# Refining a minibinder against fungal TRAPP subunit 6B

The site in question sets a stretch of helix beside a strand and mixes charged, polar and hydrophobic side chains. Covering such a surface poses a chemical problem: any polar group that loses its water needs a new partner, while nonpolar groups must fit together without crowding. The target is a fungal trafficking protein particle (TRAPP) complex subunit 6B, and the binder is a 64-residue miniprotein.

Target sequence: MNFAKQIAMAETAQQRFVCDSAMDFLLMETVSLMQEGFDSIEEERDAAYLRMEQLGHRVGMGLAERATRDRPRFADNLEIVKFICKDFWLPLFNKQIDNLKTNHRGVYVLTDSSFKWFSRMSADVAAETPQLALVHSAFPCGLIRGALSSLGVSSSVVAEVAAVPQCTFQIKFR

Starting binder: SEEEEEHIYNLNGNRVKIIRTKDGKVLIYIEDDDGVWVFVDSGDESDWYKNPKDYVKEVLKKLQ

The predicted pose of the binder on its target:
């Protein structure tokens, strides 16, 4: 068991992954294996979700801090969310968020139409129900919340899955 | 066949994405200067189908 070491190694490799997509793949495989390791029948589903969200939070903070270290400060909250949609998302999932919607008052809705995280969880993603797929969204939700925390934003992040493999993230700035 | 509900138009460097929903509507997105697709409006699918390029041109006019 070396999950913390694997995560730290993946975070270090993540600083280089613009130039090395193989390390992106190892990071995602490591996290996928940790989610499979949540196999205790005695564990409550909510507790498992919270643990994965907290892990995502830690990883997201590190990734966003590294990705923004040498950038000018963001002009406003919309620019922060656009960073999440593109520069944060692309290295992690090999695509950007497909669609961003906002009420311009602190609520942002991000849609990934073919969320690659679901396919990495199981080769038979089409057999999963939206409720089961939603459990796998805990780590991605944490990633977003962690990234926003690194940028000085307190938020809540909730995923919705209307139909696999689409995933929608609702972000509320606090 | 494909569940591709997305149509992209490029009019003088302005990229517009139209997504058809199952309830007979279209969702309209504009590619921002940062390369992010940002929602701007929704409309009736039938209005878009009548004259797709003219529909998109009208949308762009209203945003300027």

All structures and binding effects here are computed estimates, and only experiments could confirm them. Each variant is built from the best design so far, called the parent, and compared with it. The first parent is the starting binder, which has no reliably modelled position on the target.

## 1. K17R + Y29G + F39Y

Predicted binding after K17R + Y29G + F39Y is worse than that of the parent. The swaps put arginine on the binder's second strand, remove a ring from the third and add a hydroxyl to a ring on the fourth. Neither design docks convincingly, so there are no contacts to explain the decline.

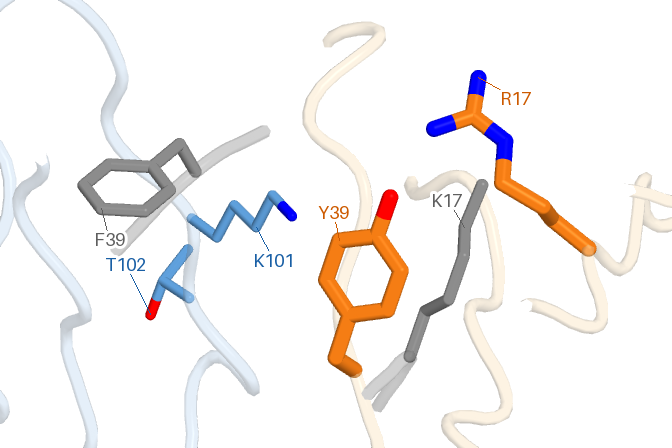
F39Y and K17R near target Lys101 and Thr102, with the old binder laid onto the new pose, old side chains in gray, new ones in orange and target residues in blue. These views use one predicted model apiece and draw its polar contacts as dashes; some don't hold up in repeat predictions, and the text doesn't count them.

## 2. K17M + D32N + F39W

For the K17M + D32N + F39W variant, predicted affinity falls. Two binder charges become neutral, and the ring at position 39 grows. The placement remains uncertain, no swap can be singled out, and the parent stays.

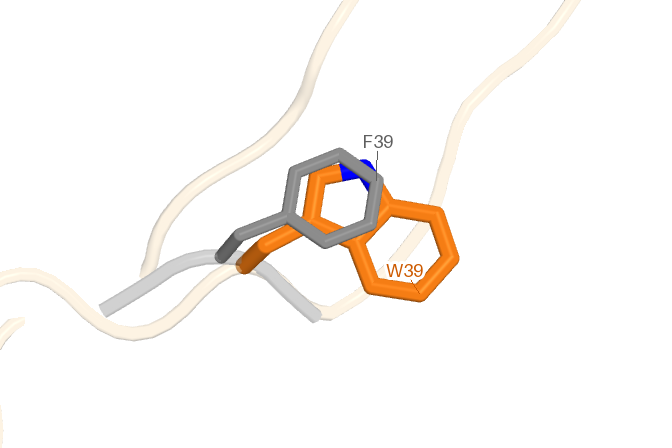
F39W, with the old binder laid onto the new pose and no target residue near enough to draw.

## 3. Y29F + V38A + F39R

With Y29F + V38A + F39R installed, the design is expected to be an inferior binder. The third strand loses a hydroxyl, while the fourth gives up hydrophobic bulk and gains a positive charge. Again there is no trustworthy complex to interpret, and the swaps are dropped.

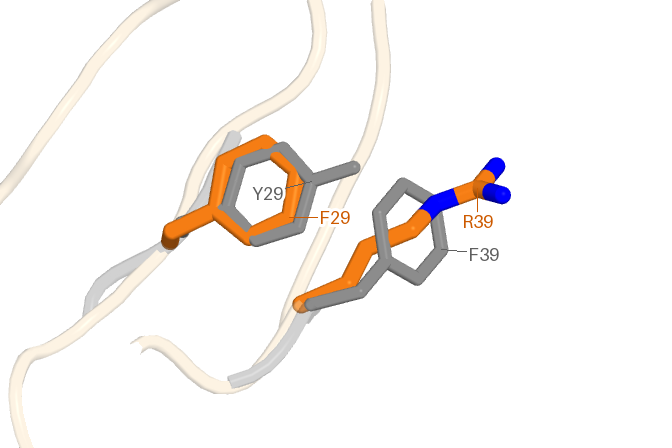
F39R and Y29F, with the old binder laid onto the new pose and no target residue within drawing range.

## 4. S42E

Predicted binding after S42E is better than that of the parent, and the swap is kept. The binder now takes up a defined position, yet Glu42, on its fourth strand, makes no lasting contact with the target. The added negative charge may suit the site's lysines from a distance, but the contacts do not explain the gain.

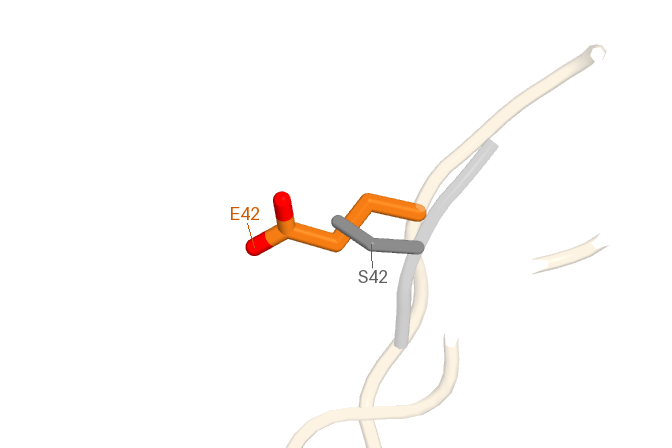
S42E, with no target residue close enough to show.

## 5. K17R

For the K17R variant, predicted affinity falls sharply. In the parent, binder Lys17 hydrogen-bonds to target Asn99 and to the backbone of target Asp98. With arginine, the binder no longer docks reliably. Since the charge is unchanged, the likely cause is shape: a broad, flat guanidinium may not fit where lysine's compact amine does. Lysine stays.

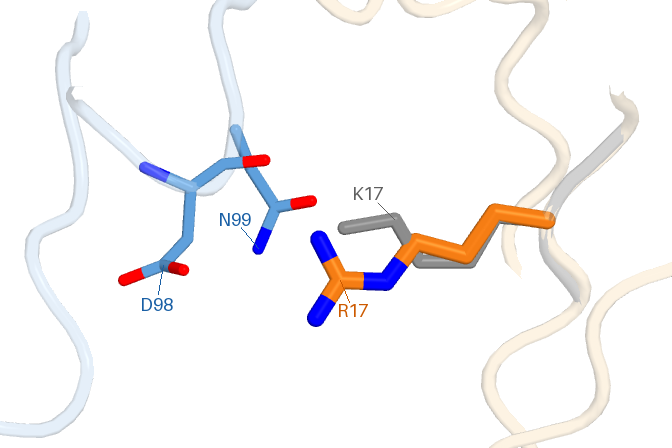
K17R beside target Asp98 and Asn99, with the variant laid onto the parent's pose.

## 6. E3P

With E3P installed, the design is predicted to be an equivalent binder. Glu3, in a loop at the binder's N-terminus, has no persistent target contact, and proline only grazes target Gln166. This peripheral position seems to tolerate losing both charge and flexibility. The swap is not carried forward.

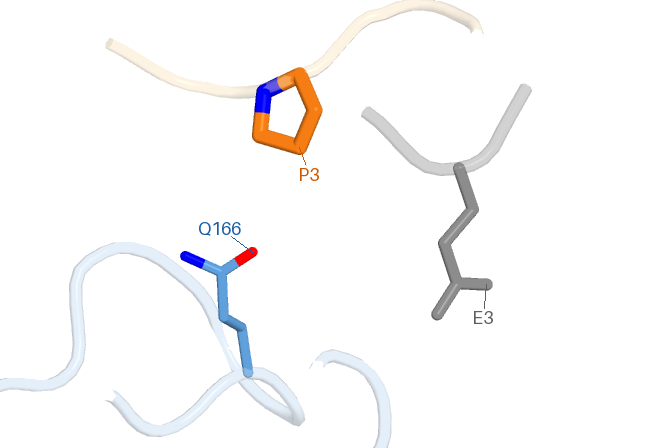
E3P near target Gln166, with the old binder laid onto the new pose.

## 7. F39W

Predicted binding after F39W is far worse than that of the parent. Binder Phe39 makes a backbone-to-backbone hydrogen bond with target Leu100 and rests its ring against target Lys101. Tryptophan leaves the complex without a dependable pose. Its larger ring system may be hard to accommodate while the two backbones stay paired, and phenylalanine is retained.

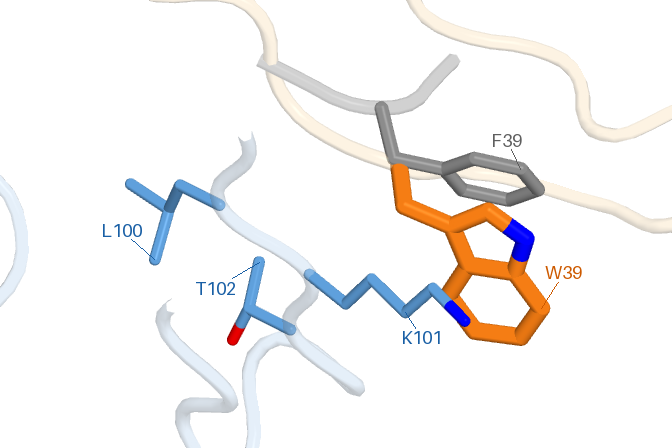
F39W with target Leu100, Lys101 and Thr102.

## 8. V36L

For the V36L variant, predicted affinity rises, making it the new parent. Val36, on the binder's fourth strand, packs against target Lys82, Cys85 and Leu100. Leucine keeps the last two and trades Lys82 for Lys86 and Ile97. Its longer side chain plausibly fills the hydrophobic space between the target's helix and strand more completely.

The polar contacts shift too. Binder Asp32 leaves target Lys82 for a salt bridge with Lys86, and binder Asp34 now packs against and forms a salt bridge with that same lysine. Binder Lys17 loses its bond to the target's Asp98 backbone. The gain may reflect this whole rearrangement.

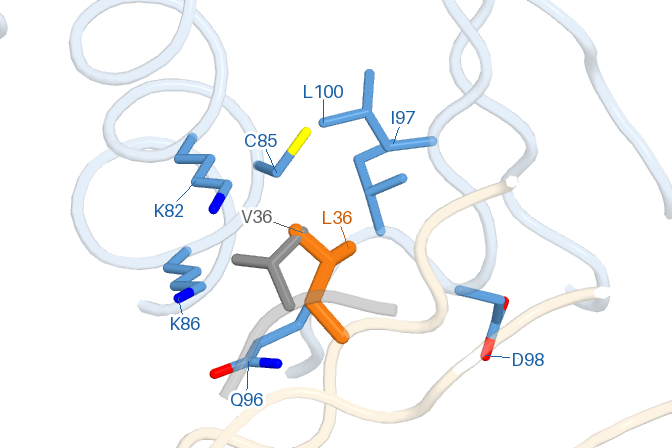
V36L among target Lys82, Cys85, Lys86, Gln96, Ile97, Asp98 and Leu100.

## 9. E4H + Y29Q + G35Y

With E4H + Y29Q + G35Y installed, the design is expected to be a much poorer binder, and the parent stands. In that parent, binder Glu4 has no regular target contact, Tyr29 lies against target Asn99, and Gly35 brushes target Gln96. The variant has no clear docking position. Losing the ring at 29 or crowding position 35 could each be responsible.

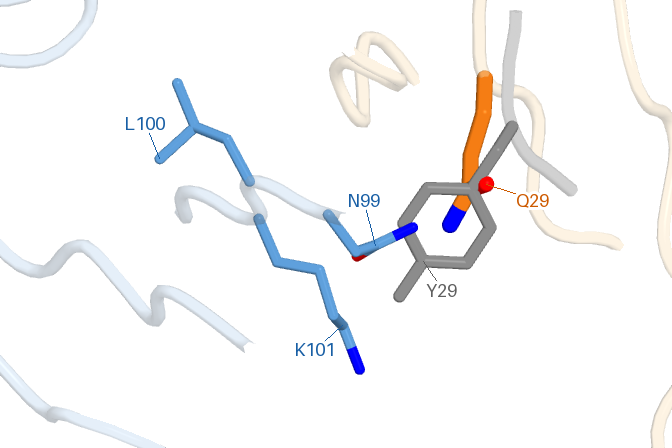
Y29Q with target Asn99, Leu100 and Lys101.

## 10. F39G

Predicted binding after F39G is worse than that of the parent, so the swap is dropped. Binder Gly39 keeps the backbone hydrogen bond to target Leu100 but has no side chain to lay against target Lys101. This suggests that the ring earns its place by covering the lysine's hydrocarbon stem, although glycine may also loosen the strand.

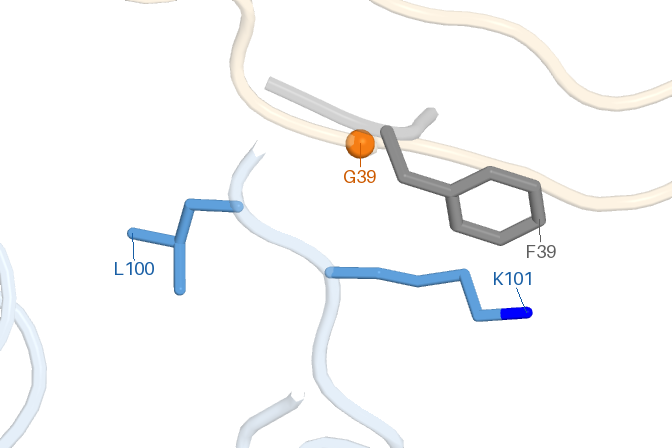
F39G beside target Leu100 and Lys101.

## 11. F39N

For the F39N variant, predicted affinity falls. The parent's contacts with target Leu100 and Lys101 give way to an uncertain placement, and a small polar amide is probably a poor substitute for a nonpolar ring. Binder Phe39 stays, having outperformed larger, smaller and more polar replacements in the models.

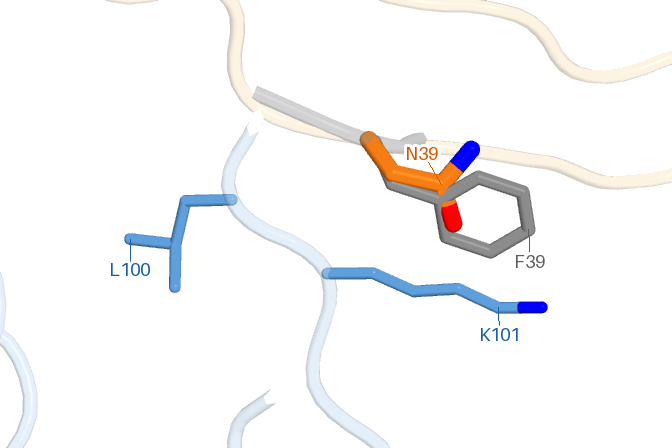
F39N next to target Leu100 and Lys101.

## 12. K17R + Y29I + G35I

With K17R + Y29I + G35I installed, the design is predicted to be a far inferior binder and is set aside. In the parent, binder Lys17 and Tyr29 both engage target Asn99, and Gly35 skims target Gln96. The variant cannot be placed with confidence. K17R alone was very costly in an earlier parent, so this result says little about either isoleucine.

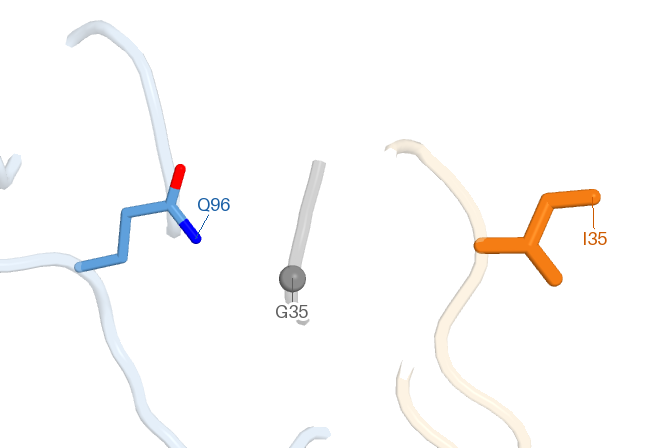
G35I near target Gln96, with the variant laid onto the parent's pose.

## 13. I18A + I30L + W37F

Predicted binding after I18A + I30L + W37F is better than that of the parent, and all three swaps are kept. Binder positions 18 and 30, on the second and third strands, have no stable target contact before or after. Binder Phe37 preserves tryptophan's backbone hydrogen bonds to target Asp98 and Leu100 but loses its packing against Asp98 and Asn99. No new contact accounts for the gain. Changes within the binder's fold could contribute, but no swap can be credited alone.

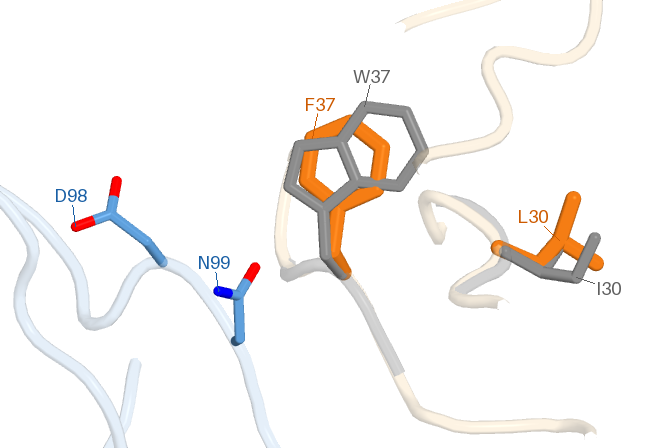
W37F and I30L, shown with target Asp98 and Asn99.

## 14. K17Y + D34Y + E42D

For the K17Y + D34Y + E42D variant, predicted affinity drops steeply, and the parent is retained. Binder Lys17 normally hydrogen-bonds to target Asn99, and Glu42 lightly touches target Lys101. Asp34, in a binder loop, packs and forms a salt bridge with target Lys86 and makes a backbone hydrogen bond to target Gln96. The variant has no dependable pose. Replacing two charged contact residues with bulky rings is a plausible cause, though the shorter acid at 42 may also matter.

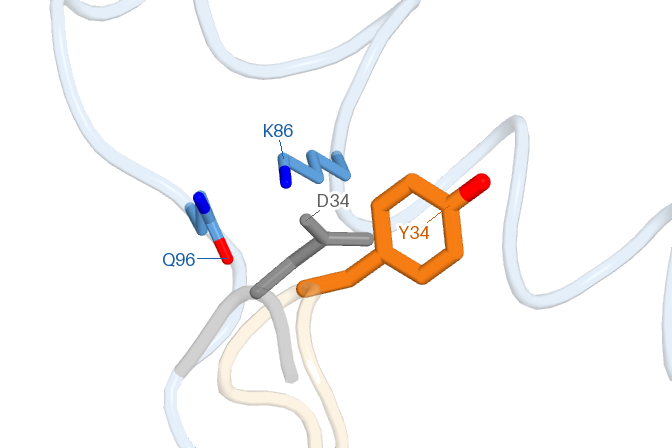
D34Y with target Lys86 and Gln96.

## 15. E4I

With E4I installed, the design is expected to be a superior binder and becomes the parent. Neither glutamate nor isoleucine holds a target contact from this spot on the binder's first strand, so the contacts offer no explanation. Beta-branched residues favor strands, and isoleucine may help steady the fold.

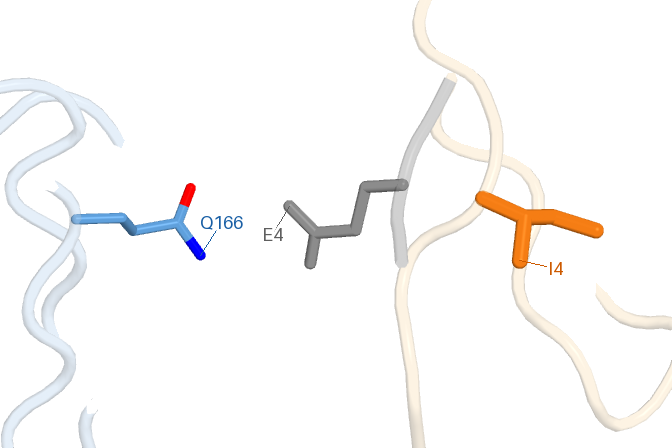
E4I in the vicinity of target Gln166.

## 16. E3Y + L27K + D34Q

Predicted binding after E3Y + L27K + D34Q is far worse than that of the parent, and the swaps are discarded. Where binder Glu3 only grazed target Gln166, tyrosine packs against Gln166 and Thr111 and hydrogen-bonds to Asn99. Binder Lys27 loses leucine's slight contact with target Lys101, a residue it could repel. Binder Gln34 gives up the salt bridge to target Lys86 and the bond to Gln96, hydrogen-bonding instead to target Glu79 and, through backbone, to Lys86.

Elsewhere, binder Glu2 meets target Ala163, Gly35 bonds to target Gln96, and Asp32 switches back to target Lys82. Binder Leu36 leaves target Lys86, and Phe37 loses its backbone bond to target Asp98. The new contacts apparently cannot make up for weaker strand pairing and the loss of both salt bridges to Lys86.

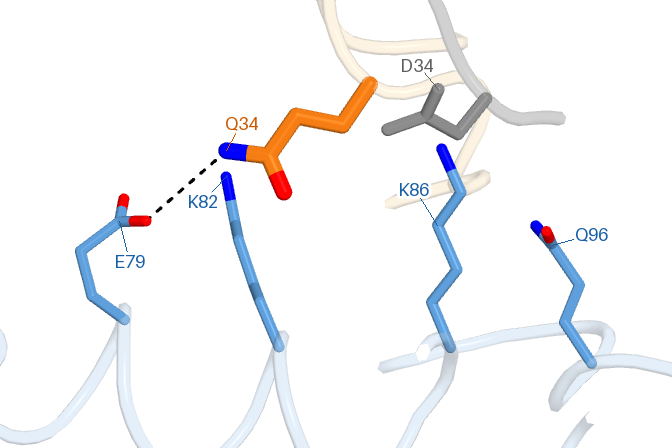
D34Q with target Glu79, Lys82, Lys86 and Gln96.

## 17. K25R + L27E + V38L

For the K25R + L27E + V38L variant, predicted affinity rises, and the swaps are kept. On the binder's third strand, position 25 has no lasting target contact with either side chain, while Glu27 turns a glancing touch on target Lys101 into a salt bridge. On the fourth, Leu38 packs against target Lys82 and Leu100, which valine scarcely reached. Charge pairing and fuller packing are both plausible contributors, but their shares cannot be separated.

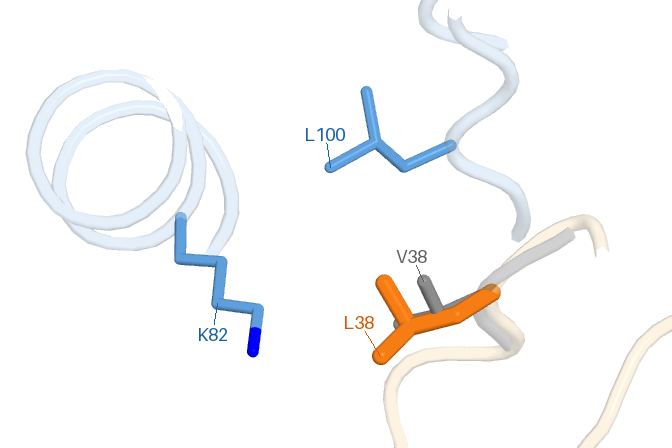
V38L beside target Lys82 and Leu100.

## The resulting design

The best design carries E4I + I18A + K25R + L27E + I30L + V36L + W37F + V38L + S42E. It is predicted to bind far better than the starting binder, with a confidently modelled interface.

Final binder: SEEIEEHIYNLNGNRVKAIRTKDGRVEIYLEDDDGLFLFVDEGDESDWYKNPKDYVKEVLKKLQ

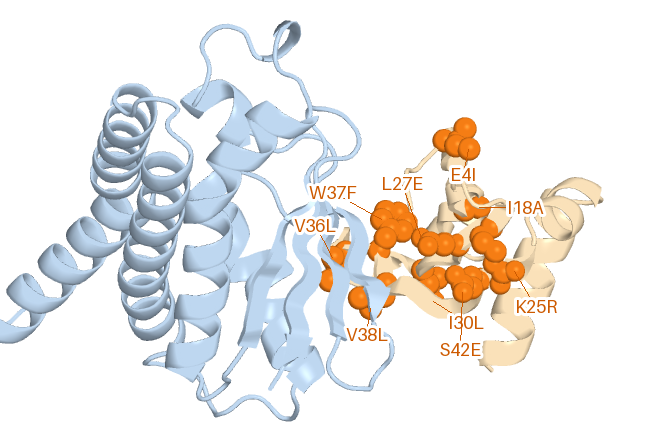
The whole final complex, with the target in pale blue, the binder in pale orange and side chains that differ from the start as orange spheres.

## What this target wants from a binder

The predictions favor a strand that pairs with the target's own, with the backbones of binder Phe37 and Phe39 bonding to target Asp98 and Leu100. In the final model their rings lie against target Asn99 and Lys101, respectively. Leucines at binder positions 36 and 38 supply hydrophobic packing, both reaching target Leu100 and the adjacent helix.

Around this core, the models favor acids facing the target's lysines: binder Asp32 and Asp34 pair with Lys86, and Glu27 and Glu42 end up paired with Lys101. Target Asn99 takes a hydrogen bond from binder Lys17 and packing from Tyr29, while binder Glu2 meets target Ala162 at the rim. Positions without target contacts can also matter, as isoleucine at binder position 4 suggests.

The clearest things to avoid in the binder, according to these predictions, are arginine at 17 and tryptophan, glycine or asparagine at 39. Variants that remove Asp34, put bulk at 35, replace Tyr29 or place lysine at 27 also fare poorly, but these swaps appear only in combinations, so their individual costs remain uncertain.